Recognition of a HEPN domain-containing protein by an antibody Fv

The surface covered by this antibody Fv was mostly helical: a stretch near the target's C-terminus, the loop following it, and neighbouring patches from earlier in the chain. The target was a HEPN domain-containing protein from unclassified Chloroflexota. All structures and changes in binding were computed, not measured.

Target sequence: MDWKVQVKTELDLARAAREAGNEGKARVCARRAAGYVIGEYLRQRELPSVRSSAYARLQYLRSLPNISPQVRNVTDHFLVRITPDHTLPVEVDLLSEVRWLAYELLADIIE

Starting Fv: VH: DVQLQESGPGLVKPSQSLSLTCTVTGYSIESFFVMNWIRQFPGNKLEWMGYIFGNYLTRYNPSLKSRISITRDTSKNQFFLQLNSVTTEDTATYYCAIITKNSSYWGQGTLVTVSA VL: DIVLTQSPTIMSVSPGEKVTLTCSASSSLSDNDVYWYQQKPGSSPKVWIYSASNLYSGVPARFSGSGSGTSYSLTISSMEAEDAASYFCLQSGSSPRTFGGGTKLELK

The two are predicted to dock like this:
Amino acid sequence: MDWKVQVKTELDLARAAREAGNEGKARVCARRAAGYVIGEYLRQRELPSVRSSAYARLQYLRSLPNISPQVRNVTDHFLVRITPDHTLPVEVDLLSEVRWLAYELLADIIE
Amino acid sequence: DVQLQESGPGLVKPSQSLSLTCTVTGYSIESFFVMNWIRQFPGNKLEWMGYIFGNYLTRYNPSLKSRISITRDTSKNQFFLQLNSVTTEDTATYYCAIITKNSSYWGQGTLVTVSA
Amino acid sequence: DIVLTQSPTIMSVSPGEKVTLTCSASSSLSDNDVYWYQQKPGSSPKVWIYSASNLYSGVPARFSGSGSGTSYSLTISSMEAEDAASYFCLQSGSSPRTFGGGTKLELK
Repeated sequence: MDWKVQVKTELDLARAAREAGNEGKARVCARRAAGYVIGEYLRQRELPSVRSSAYARLQYLRSLPNISPQVRNVTDHFLVRITPDHTLPVEVDLLSEVRWLAYELLADIIE
Repeated sequence: DVQLQESGPGLVKPSQSLSLTCTVTGYSIESFFVMNWIRQFPGNKLEWMGYIFGNYLTRYNPSLKSRISITRDTSKNQFFLQLNSVTTEDTATYYCAIITKNSSYWGQGTLVTVSA
Repeated sequence: DIVLTQSPTIMSVSPGEKVTLTCSASSSLSDNDVYWYQQKPGSSPKVWIYSASNLYSGVPARFSGSGSGTSYSLTISSMEAEDAASYFCLQSGSSPRTFGGGTKLELK
């Protein structure tokens, strides 16, 4: 399946979950979408591909030596666990950040 | 059918701020979008200045990061560039542009001269 | 920052001649991140080649792109008058995005 189709499918599910008040599912879907973006980024650069979870791909991306601080910061937003002590800044929107990763890493637009 | 038009003062004095507007027609910026600012110096050198993606995701060229701000106003379908503390070395033609892997839309550019 | 070096700065070419423009990167790039732009006087730049070797829609077949790693090229198989322009390479794989200094291609 084309990576852009996979990303868009997860973003649509995330938006639907958010509209239904299920923020936990929305975050899981957004994380999966980010995983597909990162998978394509790694494939294009012939870097070791992580075939496991979106979580593992996010961790691998943020560990790369040439990744900017802003990319690391955005990946951290996807990795934040849902606990009373760990919240996202109020302006953060993971759906927008998935699309941003596609643009920043791949110069590509997810509609 | 997407069109971009830069506007703003053509002459700015050193130490002041440069402020430019990019007006978008043929497409609503409330949807997904990105806007880059690029400048071209006398002698044709191009420099990517930064972009705004969505509501808050900005990326700035490190050479400008203490002086640059890129913002938007969705109700006016406009993007803005502010460059503080300008010098004559900031004299350039300024472009707003939507740039992706296989497409680009550029304004016609606006010349800004920084002169005493 | 990745520095893209284009040489020569100006190249004069007769109609029908083969043209090769070069772009050297200060560190290795993915082909997917390399672009070429054409700019004519009085106009904004236009994307010409994306992902190092793919022609943008409407670009004449006499143009081609190639290269890998730190060395990239734009080739015109047979120079035509309309090809006189400035050509810039761009990389988008490392932030900030950077342009080469450009080569002005002139018709002799």

Numbering runs sequentially along each chain, without an antibody scheme. Each candidate was made from, and compared with, the best design so far, called the template.

The first candidate changed Y to L at position 51 and I to F at 99 in VH, and R to V at 97 in VL. Y51 had hydrogen-bonded to target W100 and E104, while I99, through its backbone, and R97 had bonded to target Y103. If these mutations were made, binding would probably be severely compromised. No reliable complex emerged, so the contacts offered no explanation.

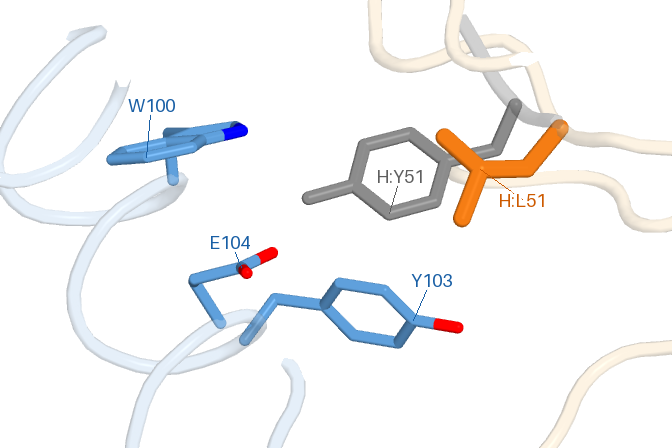
VH Y to L at position 51 beside target W100, Y103 and E104, with the old side chain gray, the new one orange and target residues blue. In every panel, a dashed line is a polar contact in that particular model; the discussion ignores those that don't recur across predictions.

The next changed Y to D at position 56 and K to Q at 101 in VH, and R to Y at 97 in VL. Y56 had lain against target E91, V92 and E97, K101 against A107, and R97 against Y103. The combination greatly weakened predicted binding. Q101 preserved a backbone bond to target A107, but Y97 only grazed Y103 and D56 made no lasting contact, perhaps because aspartate is short and faced an acidic patch.

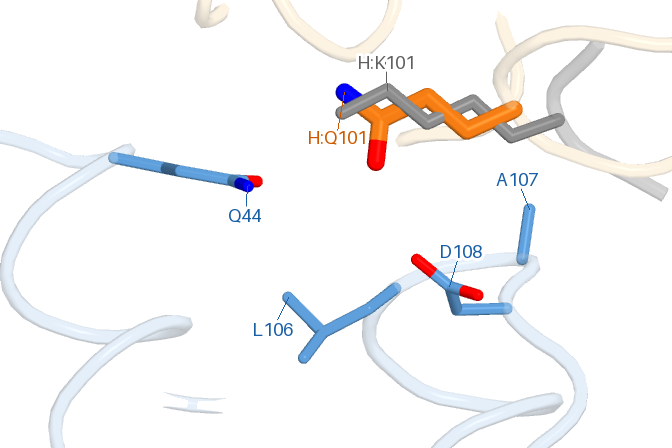
VH K to Q at position 101, with target Q44, L106, A107 and D108.

Another combined F to T at position 53 in VH with three VL mutations: S to A at 30, G to D at 93 and R to Q at 97. F53 had rested on target R99, W100 and Y103, R97 had bonded to Y103, and S30 and G93 had brushed R45. Carrying these, the Fv formed a far weaker predicted interaction than the template. Its placement was uncertain; losing a central aromatic ring was one plausible cause.

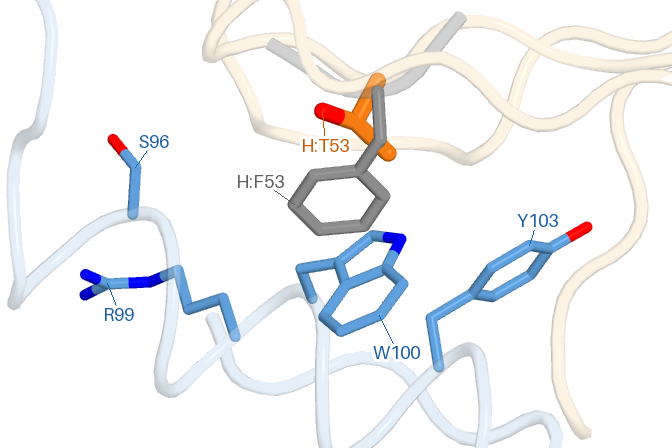
VH F to T at position 53, laid onto the template's pose, with target S96, R99, W100 and Y103.

In VH, F to D at position 32 replaced a ring that had leaned on target R99. Predicted binding after this mutation improved, and the candidate became the template. D32 formed a salt bridge with target R99 and a hydrogen bond to S96. A small polar residue apparently suited this charged edge better than phenylalanine.

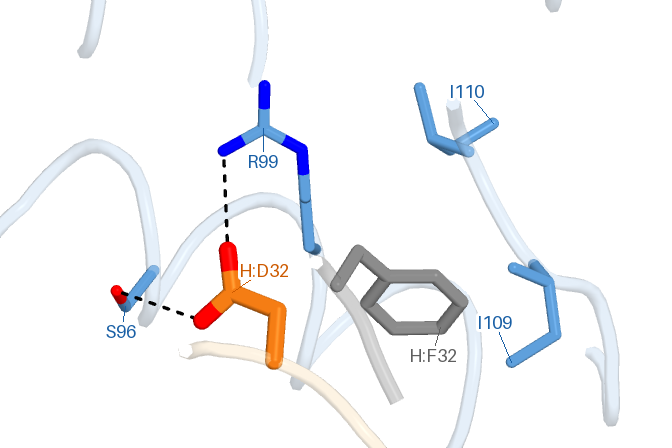
VH F to D at position 32, with target S96, R99, I109 and I110.

Next came Y to W at position 51 and I to V at 99 in VH, with D to E at 33 in VL. Y51 had bonded to target W100 and E104, I99 to Y103, and D33 had paired with R45. With these mutations, binding would probably be badly impaired. The complex could not be modelled dependably, leaving the cause open.

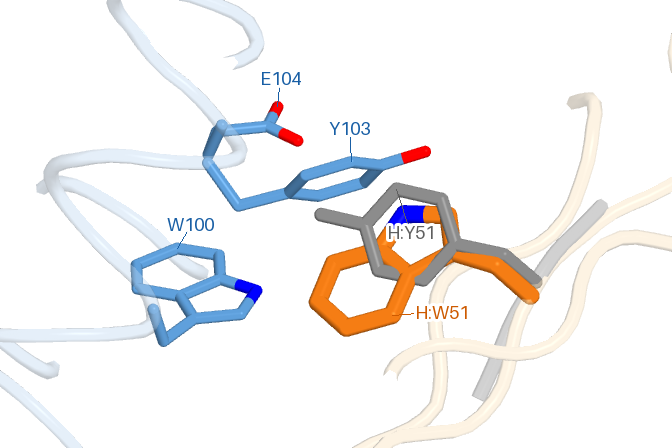
VH Y to W at position 51, laid onto the template's pose, with target W100, Y103 and E104.

In VH, K to R at position 101 altered a CDR-H3 residue that lay against target A107, bonded backbone to backbone. The mutation left predicted binding essentially unchanged and was not kept. Arginine retained those contacts and added a salt bridge to target D108, which may have been too exposed to water to contribute much.

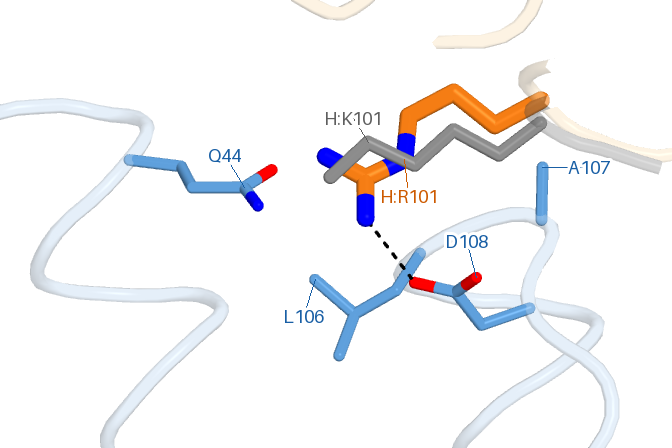
VH K to R at position 101, with target Q44, L106, A107 and D108.

The following candidate changed L to F at position 57 and I to L at 99 in VH, and S to R at 92 in VL. L57 had touched target E97 and W100, the I99 backbone had bonded to Y103, and S92 had lacked a steady partner. So modified, the Fv formed a stronger predicted interaction and became the template. F57 additionally covered target S96, L99 kept the backbone bond, and R92 reached A107 and the Y103 backbone. The larger side chains probably filled out the interface, although their individual shares were unknown.

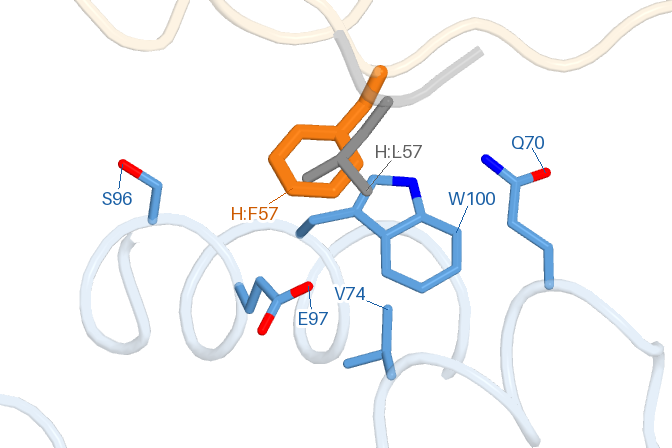
VH L to F at position 57, with target Q70, V74, S96, E97 and W100.

Then M to I at position 35 and K to R at 101 in VH were joined by S to V at 30 and D to N at 31 in VL. K101 had held target A107 and S30 had skimmed Q44 and R45; the others had no regular contact. Predicted binding improved, and all four mutations entered the template. V30 settled against target Q44 and R45, and R101 paired with D108 while approaching the like-charged K4. I35 and N31 stayed clear of the target. Since R101 alone had been neutral, the gain probably required its companions.

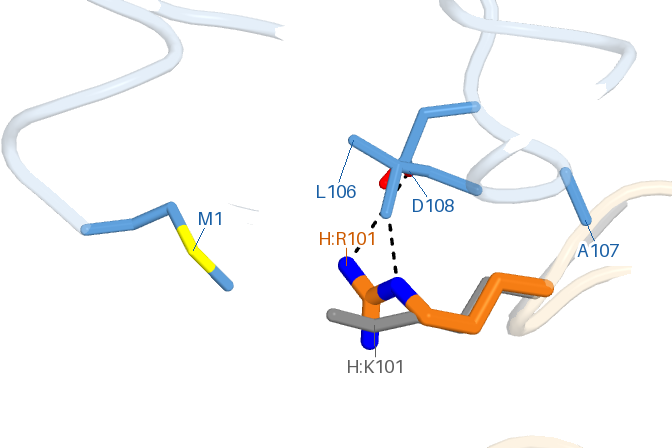
VH K to R at position 101, with target M1, L106, A107 and D108.

In VH, Y to K at position 51 replaced the tyrosine that bonded to target W100 and E104 and lay against Y103. If this mutation were made, binding would probably be severely compromised, and it was discarded. Lysine still touched target Y103 and formed a salt bridge with E104, but lost the W100 bond. A flexible charged chain apparently could not replace a rigid ring holding one hydroxyl between two partners.

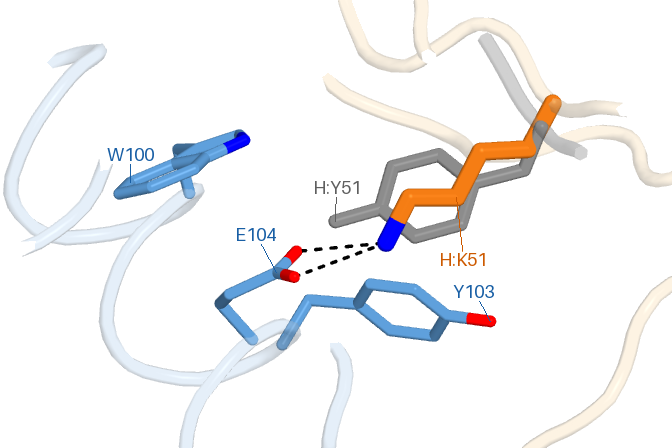
VH Y to K at position 51, with target W100, Y103 and E104.

In VL, R to F at position 92 replaced a residue that by now bonded to the target E104 backbone and touched L106 and A107. The mutation left predicted binding about the same, and the template stood. F92 kept only the A107 contact, while VL R97 came to rest on target Y103. The arginine's hydrogen bond therefore seemed dispensable.

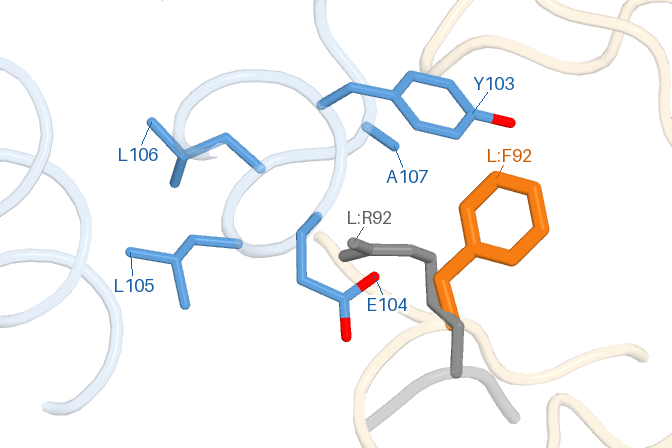
VL R to F at position 92, with target Y103, E104, L105, L106 and A107.

Four VH mutations followed: D to E at position 32, Y to L at 51, F to W at 57 and L to I at 99. D32 had paired with target R99, Y51 had bonded to W100 and E104, F57 had covered S96, E97 and W100, and L99 had bonded to Y103. Carrying them, the Fv formed a much weaker predicted interaction. I99 kept its backbone bond, but E32 lost the salt bridge, W57 lost target S96, and L51 scarcely reached Y103. The missing tyrosine bonds were a likely contributor.

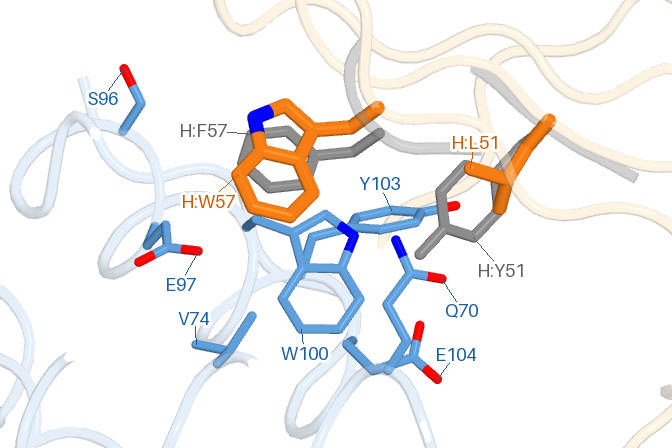
VH F to W at position 57 and Y to L at 51, with target Q70, S96, E97, W100, Y103 and E104.

Another candidate changed Y to F at position 51, F to Y at 57 and T to V at 100 in VH, and D to V at 33 in VL. Y51 and F57 had both engaged target W100, T100 had touched I109, and D33 had paired with R45. Predicted binding deteriorated sharply. F51 still met target Y103 but had no hydroxyl for W100 and E104, and V33 could not pair with R45. Y57 lost S96, while V100 retained I109. Either polar loss could have been costly.

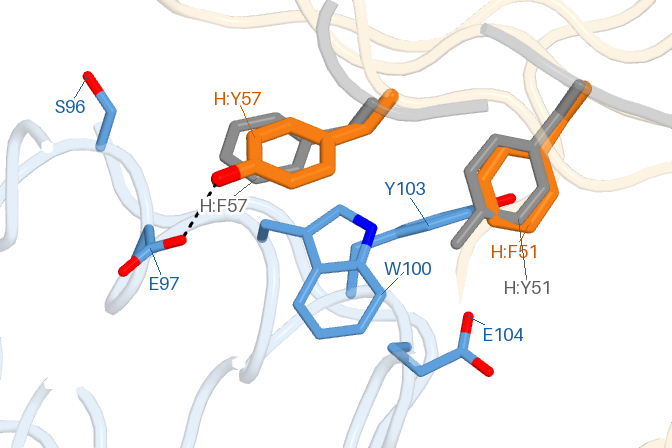
VH F to Y at position 57 and Y to F at 51, with target S96, E97, W100, Y103 and E104.

Next were Y to E at position 51 and F to P at 57 in VH, with G to I at 93 in VL. Y51 had bridged target W100 and E104, F57 had covered S96, E97 and W100, and G93 had grazed R45. With these mutations, binding would probably fall steeply. E51 bonded to target Y103 but sat near E104, suggesting repulsion between the acids. P57 left the helix, and I93 found no partner.

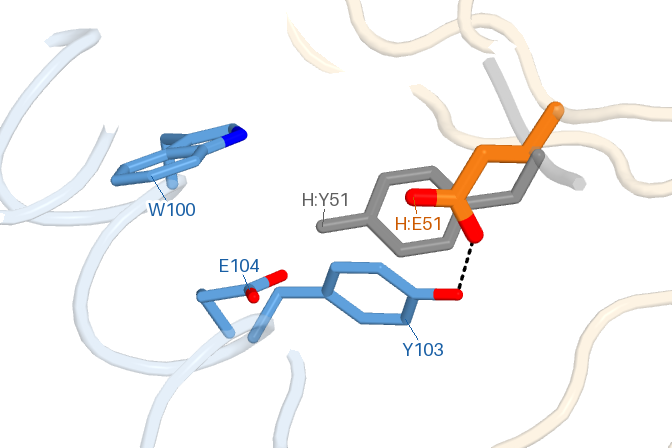
VH Y to E at position 51, with target W100, Y103 and E104.

A further candidate changed N to P at position 36, F to M at 57 and T to D at 58 in VH, and N to T at 32 in VL. N36 had bonded to target Y103, F57 had covered S96, E97 and W100, the T58 backbone had bonded to Q70, and N32 had touched Q44. The set weakened predicted binding. T32 gained a bond to target Q44, but the bonds from positions 36 and 58 disappeared and M57 lost S96. VH F53 also slipped off Y103, suggesting a disturbed centre.

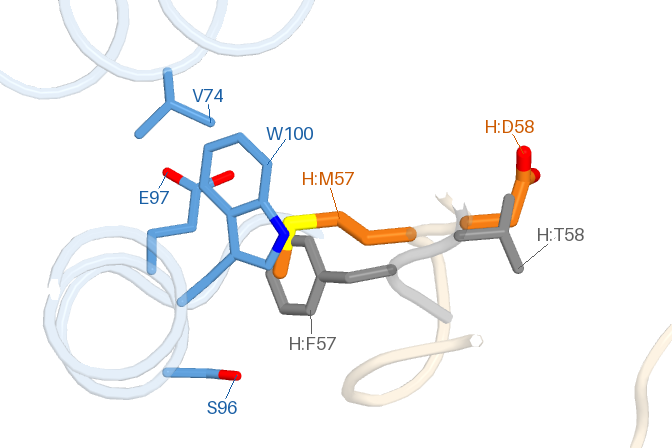
VH F to M at position 57 and T to D at 58, with target V74, S96, E97 and W100.

In VH, D to G at position 32 removed the side chain paired with target R99. Carrying glycine, the Fv formed a predicted interaction that roughly matched the template's, and aspartate was retained. G32 merely brushed target I109. The earlier gain here may thus have owed more to removing phenylalanine than to the salt bridge.

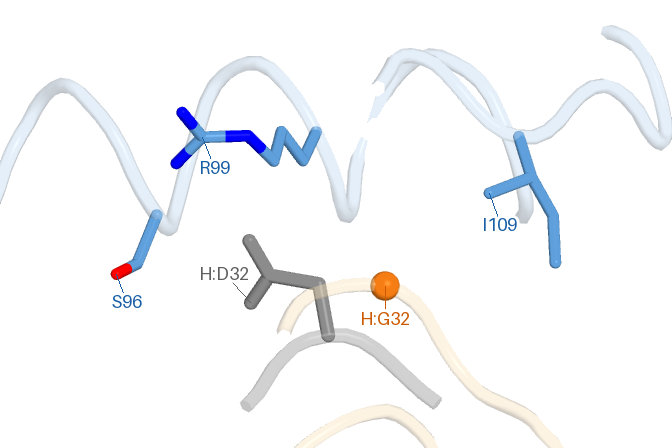
VH D to G at position 32, with target S96, R99 and I109.

Then VH received D to V at position 32, V to T at 34 and R to T at 59. D32 had paired with target R99, V34 had touched Y103, and R59 had bonded to Q70 and paired with E104. Predicted binding remained comparable, leaving the template in place. V32 lost contact, while T34 kept target Y103 and T59 kept Q70. VL R97 took up a salt bridge with E104, possibly compensating for R59.

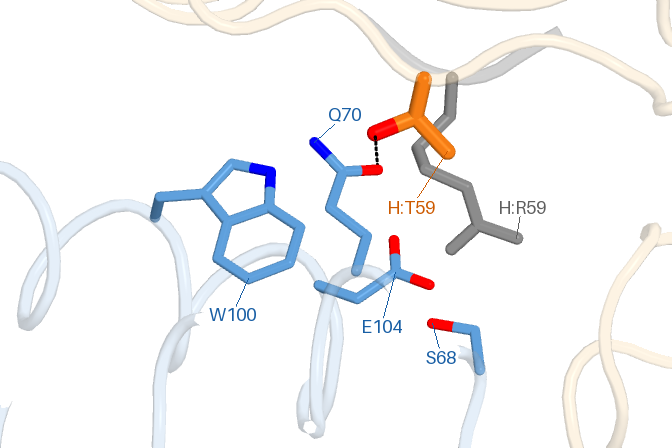
VH R to T at position 59, with target S68, Q70, W100 and E104.

Another combined Y to L at position 51 and F to W at 53 in VH with N to Q at 32 and Y to K at 35 in VL. Y51 had bonded to target W100 and E104, F53 had rested on R99, W100 and Y103, N32 had touched Q44, and Y35 had skimmed A107. If these mutations were made, binding would probably be compromised. W53 and Q32 preserved their predecessors' contacts, K35 made none, and L51 only grazed target Y103, again implicating the lost tyrosine.

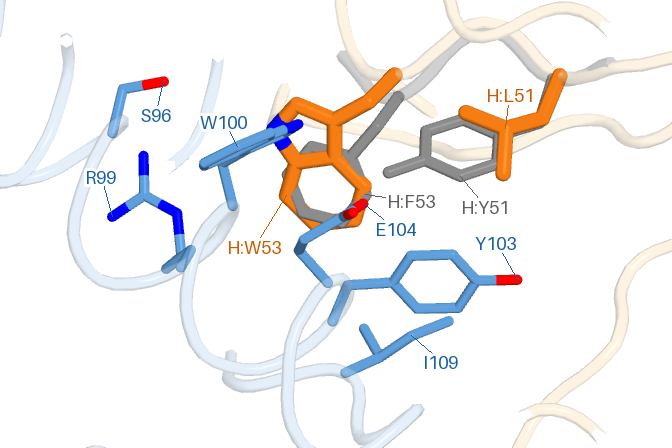
VH F to W at position 53 and Y to L at 51, with target S96, R99, W100, Y103, E104 and I109.

The best design was the eighth candidate, carrying D32, I35, F57, L99 and R101 in VH and V30, N31 and R92 in VL. Its interface was modelled with confidence, and its predicted binding far exceeded that of the starting Fv.

Final Fv: VH: DVQLQESGPGLVKPSQSLSLTCTVTGYSIESDFVINWIRQFPGNKLEWMGYIFGNYFTRYNPSLKSRISITRDTSKNQFFLQLNSVTTEDTATYYCAILTRNSSYWGQGTLVTVSA VL: DIVLTQSPTIMSVSPGEKVTLTCSASSSLVNNDVYWYQQKPGSSPKVWIYSASNLYSGVPARFSGSGSGTSYSLTISSMEAEDAASYFCLQRGSSPRTFGGGTKLELK

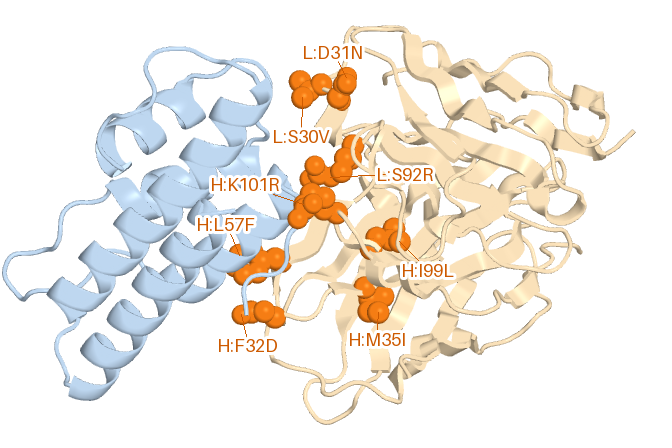
The final complex, with the target pale blue, the Fv pale orange and side chains differing from the start as orange spheres.

The predictions favored an aromatic, hydrogen-bonding centre over target W100, Y103 and E104. Tyrosine at VH 51 had the strongest support: every candidate replacing it fared worse, although only lysine was tested alone. Around it, the favored design placed rings at VH 53 and 57 against the helix, N36 of VH on target Y103, and VL D33 opposite target R45. Candidates replacing VH N36, VL D33 or VL R97 all declined, but always with other mutations present.

The rim was more permissive. The predictions favored a small residue over phenylalanine at VH 32, accepted arginine or phenylalanine at VL 92 and lysine or arginine at VH 101, and included valine at VL 30 in an improving set. They argued against placing acids beside target E97 or E104, and against trading the central tyrosine's hydrogen bonds for a salt bridge.